Fitting an antibody to a mycobacterial ribonuclease

A phenylalanine flanked by two prolines sits on a loop of this ribonuclease from Mycobacteriaceae. Just before it come a pair of glycines and a helix rich in acidic side chains. Together they formed the site for an antibody Fv, which a script altered step by step. Every structure here was computed, and every verdict on binding came from a prediction about the interface, with nothing measured.

Target sequence: MRMLMATALMCGLIVGCTPAGECSLAKLPPEVAATVDLIEAGGPFPHPRNDGTTFGNYEGRLPAHERGYYREYTVPTPGLRHRGTRRIVAGGDPPDFYYTDDHYESFCQIGIA

Starting antibody: VH: QVQLQQSGSEMARPGASVKLPCKASGDISSIKQLHWVKQRHGHGPEWIGNIIAVLNFYNYAEKFKNKVTLTVDRSSRTVYMHLSRLTSEDSAVYYCTRPKKYRPFAYWGQGTSLTVSS VL: DILMTQTPLSLPVSLGDQASISCRSSQNLLHSGGYNSLEWYLQRPGQSPKLLIYKASKRASGVPDRFSGSGSGTDFTLKISRVEAEDLGIYYCFQYLGSPLTFGGGTKLEIK

Predicted starting complex, target first:
């Protein structure tokens, strides 16, 4: 019982900040890499009303930054005619990229060597 | 480095259809996205549309939606632009282009000159 | 559609002159990544357009420093500090913030 408490404290992380894990483009769907390339090219985007809009990070799943730092982009899912649940959130210059396939419930940071 | 190979000249009659190739050579990774640009003699360039094969995304300017269809042959690394119901207004140079970071038209093919005449 | 309006339509110059070309967009071109999605191209006779300036102000590789781009939002300027013979041709501004991607009407830089 106390071991679980110590394990939570041994994460050593600030309460309210959930660090994203890392992920490799080689293990992600190929649409993720294509979307990263598109973000870096500046568009045009498949969902222009949604792509490039502010992501608020209100649930604190990504590192904290001022409003407007994070932008969200749709990662198309093959066979869907709607946006689905796959997204990239980008922030910074040069940008860091975060991928979600569960509509912002969890993220992994895309490793860029 | 990326090179985009296009046919140099194409001729067609009014009412016909034509299929213009754009083939990547050299740098294989450059085929992820291609744009097409039309330029009539004495006029400025016009963006036709783009294709992102991996995303199954085919995007066309409204004025070209009923004129142009883009297809891809991944085995030959060739994108084809199909033009239908040709008229003299389709006579133009057609460029394919490939983006690079921050630059949607970083690499240009040499252009295909299409002449539509009886 | 984002309308791109260039002025002047024709710009006669003498070699060595300064030249200034204006481009105005119907919408703000500031990209979500913090840069203006605006490029300048030069098209010499018989050639494809050649990139001069990207992100409104960045010179492309191999472009001489006599070319400079400035402006933001909806109002952009290309300047040539000392026109050389190789600079003659038609200049286009171009936006890639919104689909369809659109070019300006062009400015012909020509000898007086």
């Amino acid at each position: 019982m106390r071991m679980l408490m110590a394990t939570a404290l041994m994460c050593g992380l600030i309460v309210g900040c959930t660090p994203a894990g890392e992920c490799s483009l080689a293990k992600l769907p190929p649409e993720v890499a294509a979307t990263v390339d598109l973000i870096e090219a500046g568009g045009p985007f498949p969902h222009p009303r949604n792509d490039g809009t502010t992501f608020g990070n209100y649930e604190g799943r990504l590192p904290a930054h001022e409003r407007g730092y994070y932008r969200e982009y749709t990662v198309p899912t093959p066979g869907l005619r709607h946006r689905g649940t796959r997204r990239i959130v980008a922030g910074g210059d040069p940008p860091d990229f975060y991928y979600t396939d569960d509509h912002y419930e969890s993220f992994c940071q895309i490793g860029i060597a | 480095q990326v090179q985009l190979q296009q046919s140099g000249s194409e001729m067609a009659r009014p009412g016909a259809s034509v299929k213009l190739p754009c083939k990547a050579s050299g740098d294989i990774s450059s085929i992820k996205q291609l744009h097409w640009v039309k330029q009539r003699h004495g006029h400025g360039p016009e963006w036709i549309g783009n294709i992102i094969a991996v995303l199954n995304f085919y995007n066309y300017a409204e004025k070209f939606k009923n004129k142009v269809t883009l297809t891809v042959d991944r085995s030959s690394r060739t994108v084809y632009m199909h033009l239908s119901r040709l008229t003299s207004e389709d006579s133009a140079v057609y460029y394919c282009t490939r983006p690079k970071k921050y630059r949607p038209f970083a690499y240009w093919g040499q252009g295909t000159s299409l002449t539509v005449s009886s | 559609d984002i309308l791109m309006t260039q002025t002047p339509l024709s710009l006669p110059v003498s070699l060595g002159d300064q030249a200034s070309i204006s481009c105005r967009s119907s919408q703000n071109l500031l990209h979500s990544g913090g840069y203006n999605s605006l490029e300048w191209y030069l098209q010499r006779p018989g050639q494809s357009p050649k990139l001069l300036i990207y992100k409104a102000s960045k010179r492309a590789s191999g472009v001489p420093d006599r070319f400079s781009g400035s402006g933001s939002g909806t109002d952009f300027t290309l300047k040539i500090s000392r026109v050389e013979a190789e600079d003659l041709g038609i200049y286009y501004c171009f936006q890639y913030l919104g689909s369809p991607l659109t070019f300006g009407g062009g400015t012909k830089l020509e000898i007086k």

HC and LC mark the antibody's heavy and light chains, and residues without either label belong to the target. Numbering runs sequentially along each chain and follows no antibody scheme. Each step was compared with the parent, the best design up to that point.

In the starting model, CDR-H2 supplied much of the nonpolar contact. HC I52, HC V54 and HC L55 lay against the target helix, and HC F57 rested on F45 and P46. HC K32 formed a salt bridge with D37, while HC K101 and HC Y102 met E40. The light chain reached G42, P44 and R71.

Step 1 combined HC Y102D, LC S32N and LC Y96K, and the predicted effect was neutral. HC D102 lost the tyrosine's backbone hydrogen bond with E40. LC N32 kept a backbone bond to R71 and added contact with G52, while LC K96 traded packing on G42 for a hydrogen bond to the A41 backbone. Gains may have offset losses, and the parent stayed.

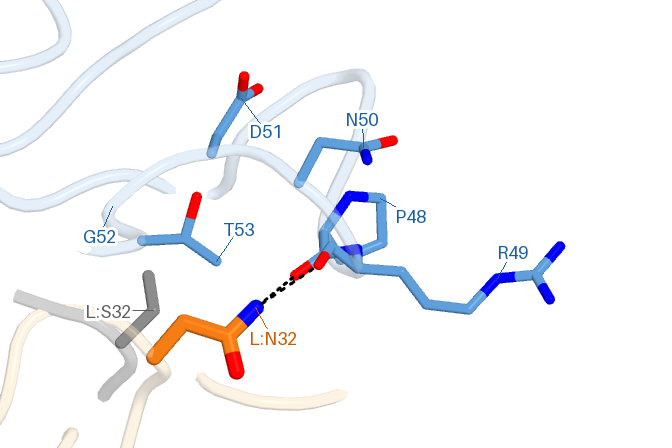
LC S32N near target residues P48 to T53, with the old side chain in gray overlaid on the new pose, the new one in orange and the target in blue. Each close-up shows one of several predicted models, with close polar atoms joined by dashes; the text counts only contacts that most of the models share.

Step 2, LC Y35N, was expected to reduce affinity. This CDR-L1 tyrosine had only grazed I39 and G42, and the shorter asparagine made no lasting contact. Even light coverage by a large ring seemed to be worth something, so the tyrosine remained.

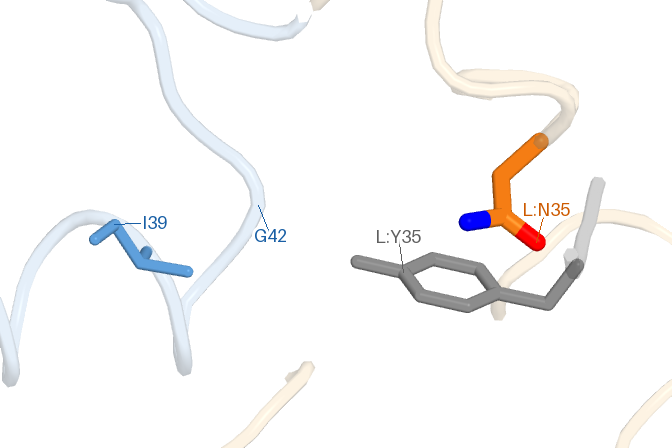
LC Y35N with target residues I39 and G42.

In step 3, HC N50Y, HC F57Y and LC S32R left predicted affinity about the same. HC Y50 went from a faint touch to packing against P44 and hydrogen bonding to its backbone. HC Y57 held P46 but no longer F45, and LC R32 stretched across R49, G52 and T53. Other contacts appeared at A34, A41 and G43, while HC V54 lost E31 and A34. The rearranged interface offered no net advantage and was not adopted.

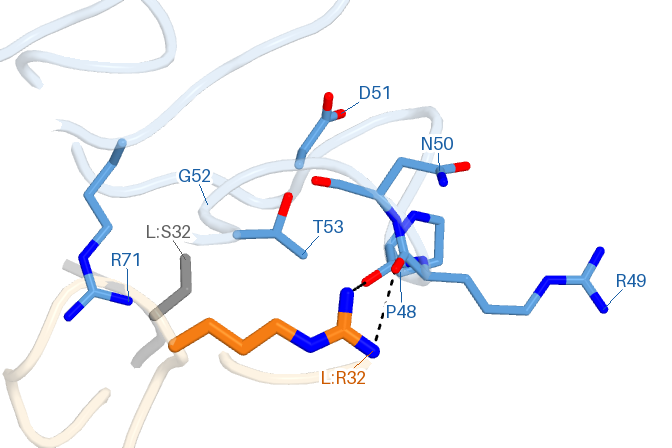
LC S32R with target residues P48 to T53 and R71, the old binder overlaid on the new pose.

Step 4 introduced HC F57Y, HC K101A and HC Y102H, giving what was expected to be a far weaker binder. The complex could no longer be modelled reliably. In the parent, both CDR-H3 residues had engaged E40. Since HC F57Y had been tolerated in different company, they were the likelier cause, although this step could not separate the three.

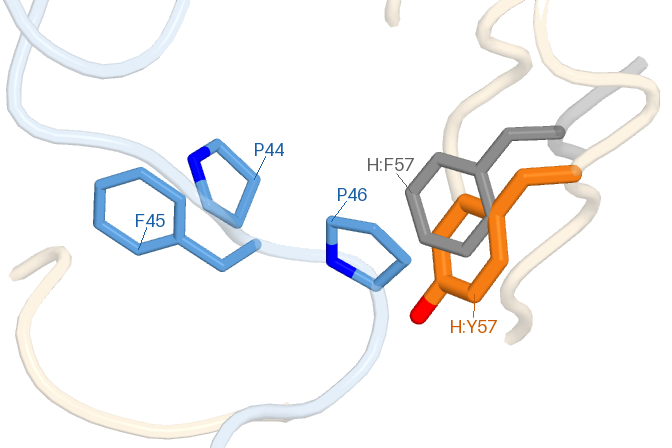
HC F57Y with target residues P44, F45 and P46.

Step 5 brought HC K32I, LC Y35H and LC Y96N, and the predicted effect was negative. Isoleucine could not keep the salt bridge to D37, LC H35 had no stable contact, and LC N96 merely skimmed A41 through P44 where tyrosine had rested on G42. Either the lost charge pair or the reduced aromatic coverage could have contributed.

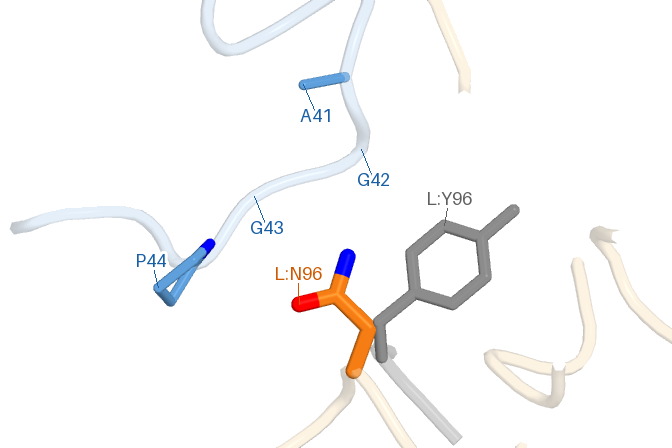
LC Y96N with target residues A41 to P44.

Step 6 made the single substitution HC V54A, which was expected to reduce affinity. Valine had fitted against P30, E31 and A34 at the start of the helix. Alanine only brushed the latter two, and HC F57 also lost its contact with F45. The branched side chain probably filled space that a lone methyl group could not.

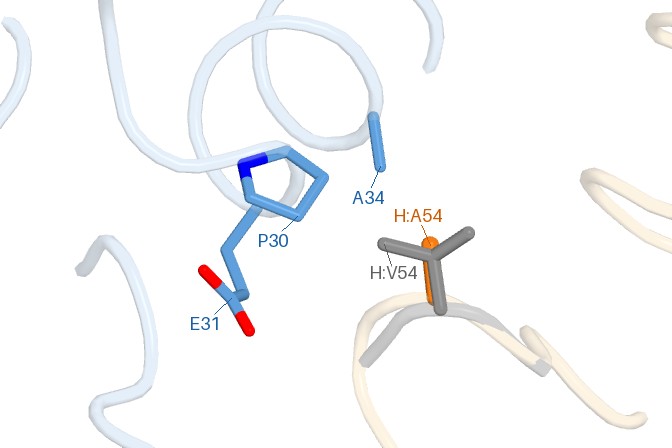
HC V54A with target residues P30, E31 and A34.

For step 7, HC K101M, the predicted effect was strongly negative. Lysine had lain against E40, and with methionine no dependable binding pose emerged. Methionine offers a similarly long, flexible chain without the charge, which suggested that a positive group beside this glutamate mattered.

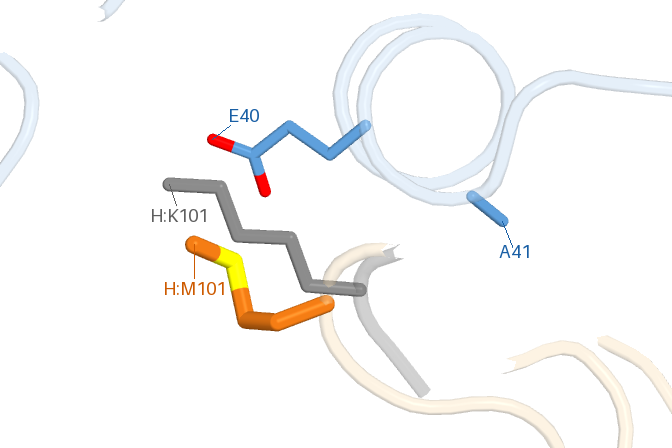
HC K101M with target residues E40 and A41.

Step 8 joined HC Y102H, HC R103L and LC L101M, and was expected to reduce affinity sharply. The original residues had, respectively, bonded to the E40 backbone, lightly touched A41 and packed against P44. The new pose was too uncertain to read. Removing another positive charge near an acidic helix was a plausible cause, but no substitution was isolated.

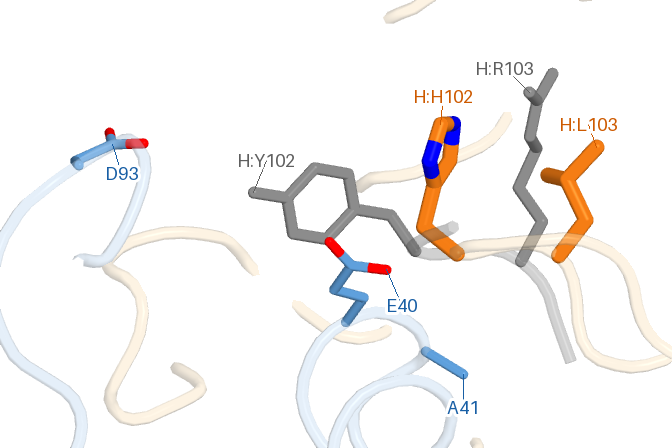
HC Y102H and HC R103L with target residues E40, A41 and D93.

The step 9 design, carrying HC F57D, was expected to be a much weaker binder. Phenylalanine had covered F45 and P46, and the aspartate variant had no trustworthy placement on the target. Burying a carboxylate against nonpolar rings costs it its water without offering a partner, which may explain the loss.

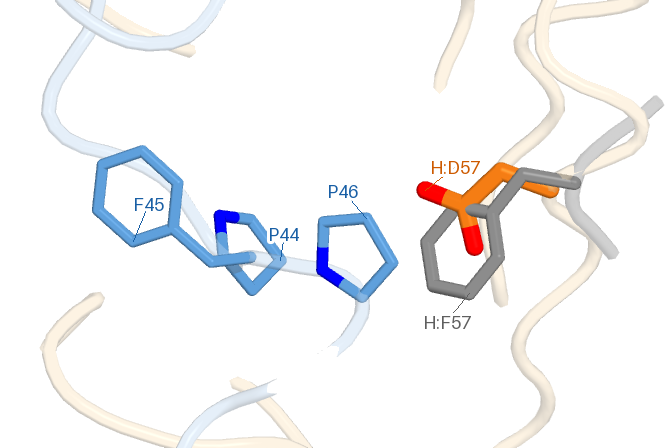
HC F57D with target residues P44, F45 and P46.

Step 10 tried HC K32N, HC F57V and LC S32Q, with a negative predicted effect. The salt bridge to D37 became a hydrogen bond, and HC V57 fell out of contact with F45 and P46. LC Q32 reached T53 and LC H31 settled against F45, but these additions apparently did not compensate. Valine, though nonpolar, seemed too short to stand in for the ring.

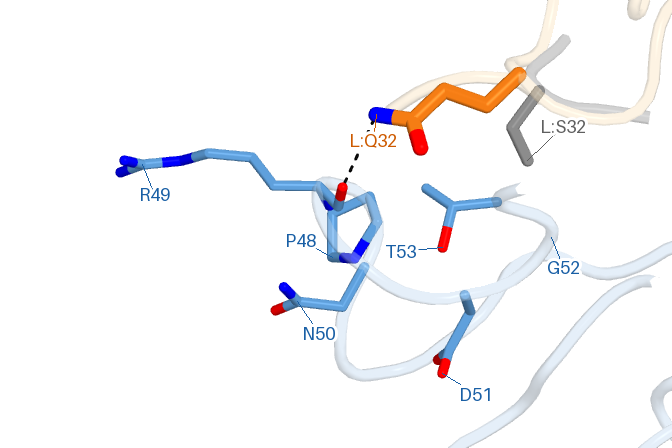
LC S32Q with target residues P48 to T53, the old binder overlaid on the new pose.

Step 11, HC F57S, was expected to reduce affinity greatly. As with aspartate, no reliable complex was obtained. Because serine is uncharged, an unwelcome charge could not explain both results. The simpler inference was that F45 and P46 needed a large ring against them.

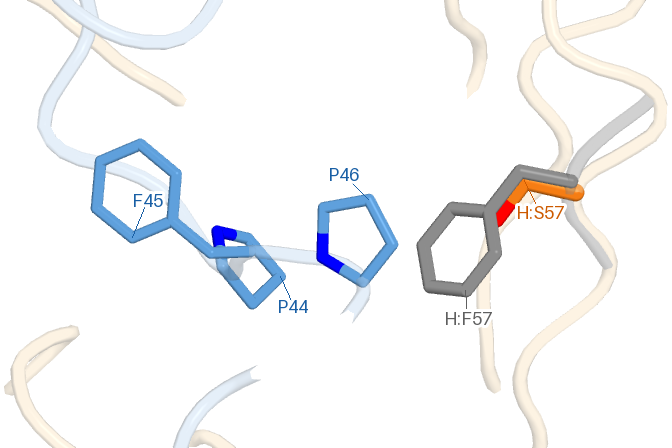
HC F57S with target residues P44, F45 and P46.

Step 12 tested LC L101G, and the predicted effect was strongly negative. This CDR-L3 leucine had leaned on P44, and without it the binding pose became uncertain. Glycine removes the nonpolar side chain and makes the backbone more flexible, and either could have hurt. The starting design was still the parent.

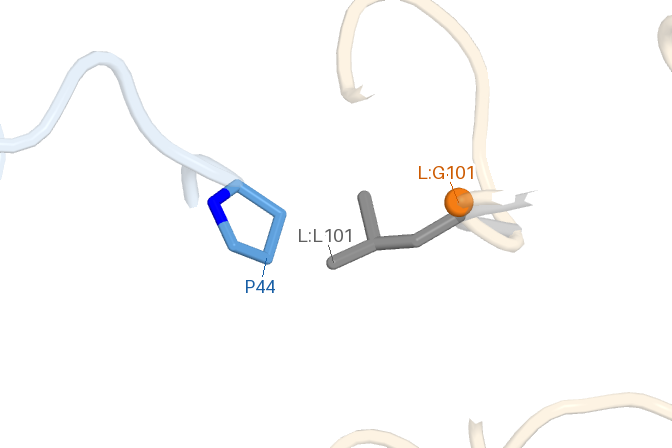
LC L101G with target residue P44.

Step 13, HC I31T, was expected to enhance affinity and became the new parent. The CDR-H1 isoleucine had made no steady contact, whereas threonine nestled against P30 and A34, with HC V54 giving up its own contact with A34. The smaller, still branched side chain may have let this loop sit more comfortably against the helix.

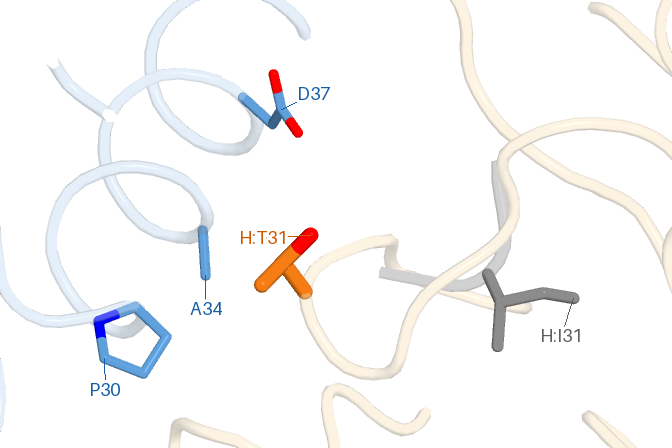
HC I31T with target residues P30, A34 and D37, the old binder overlaid on the new pose.

Step 14 added LC H31R. The result was expected to be a stronger binder and was carried forward. Histidine had only skimmed G42 and F45, but arginine lay against G42 and hydrogen bonded to its backbone. Neighbouring LC S32 also gained a hydrogen bond to R71. Glycine leaves its backbone accessible, which probably suited a long hydrogen bond donor.

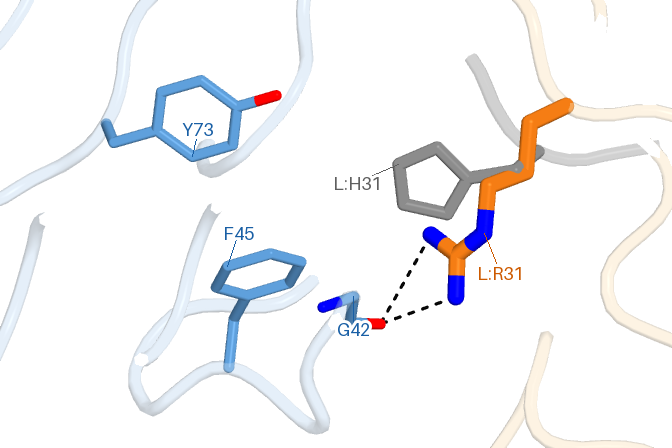
LC H31R with target residues G42, F45 and Y73.

In step 15, LC L101W had a negative predicted effect and was dropped. Leucine touched P44 only lightly in this parent, while tryptophan pressed on both G43 and P44, and the heavy chain gained contacts with A33, L38 and P44. These contacts did not explain the loss. Taken with the glycine result, it hinted that the position preferred an intermediate size.

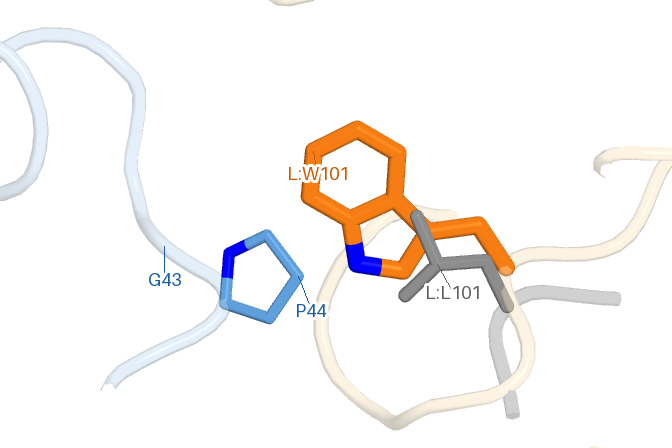
LC L101W with target residues G43 and P44.

Step 16 repeated LC Y35N on the updated parent, and it was again expected to reduce affinity. A faint contact with G42 gave way to one with D93, and LC R31 lost its packing against G42. The tyrosine, which was retained, may have helped to position that arginine.

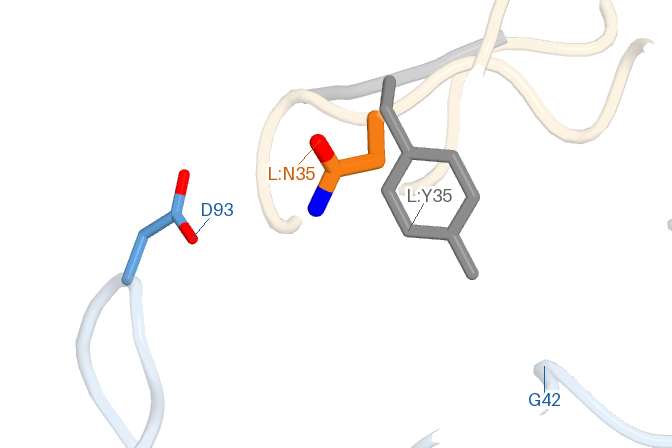
LC Y35N with target residues G42 and D93.

Step 17 combined HC Q33N, LC S32G and LC S99D. The predicted effect was positive, and all three were kept. HC N33 still grazed L38 and G43 but no longer A41 or P44. LC G32 lost the serine's hydrogen bond to R71, and LC D99 came just within reach of P44, where serine had made no steady contact. The contacts offered no clear reason for the gain, and no single substitution could be credited.

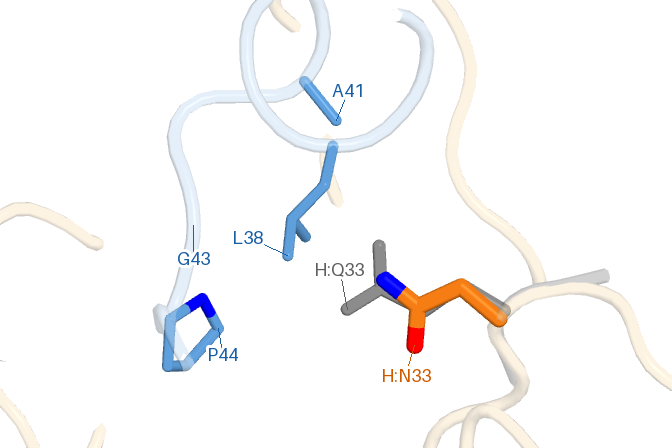
HC Q33N with target residues L38, A41, G43 and P44.

That design was the best overall and was expected to be a far stronger binder than the start. It carried HC I31T, HC Q33N, LC H31R, LC S32G and LC S99D.

Final antibody: VH: QVQLQQSGSEMARPGASVKLPCKASGDISSTKNLHWVKQRHGHGPEWIGNIIAVLNFYNYAEKFKNKVTLTVDRSSRTVYMHLSRLTSEDSAVYYCTRPKKYRPFAYWGQGTSLTVSS VL: DILMTQTPLSLPVSLGDQASISCRSSQNLLRGGGYNSLEWYLQRPGQSPKLLIYKASKRASGVPDRFSGSGSGTDFTLKISRVEAEDLGIYYCFQYLGDPLTFGGGTKLEIK

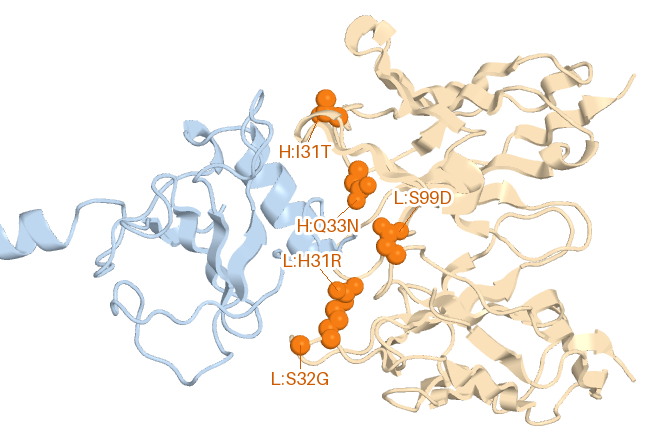
The final complex, with the target in pale blue, the antibody in pale orange and side chains that differ from the start as orange spheres.

On the target loop, the predictions favored an aromatic ring at HC 57 over P44, F45 and P46, and a medium-sized nonpolar residue, leucine, at LC 101 beside P44. They also favored arginine at LC 31 to reach the G42 backbone, with tyrosine nearby at LC 35.

Along the helix, they favored threonine at HC 31, valine at HC 54 and a positive charge at HC 101, whose lysine formed a salt bridge with E40 in the final model. HC I52, HC L55 and HC P99 completed the packing but were never varied. HC Y102 kept its backbone bond with E40, though one combination had lost that bond without a net penalty.

The predictions argued against small or acidic residues at HC 57, removing the charge at HC 101, trimming HC 54 or LC 35, and either extreme of size at LC 101. Extra contacts from LC 32 toward R49, G52 and T53 never came with an improvement. The favored designs kept the nonpolar core and the lysine at E40, and refined the fit around them.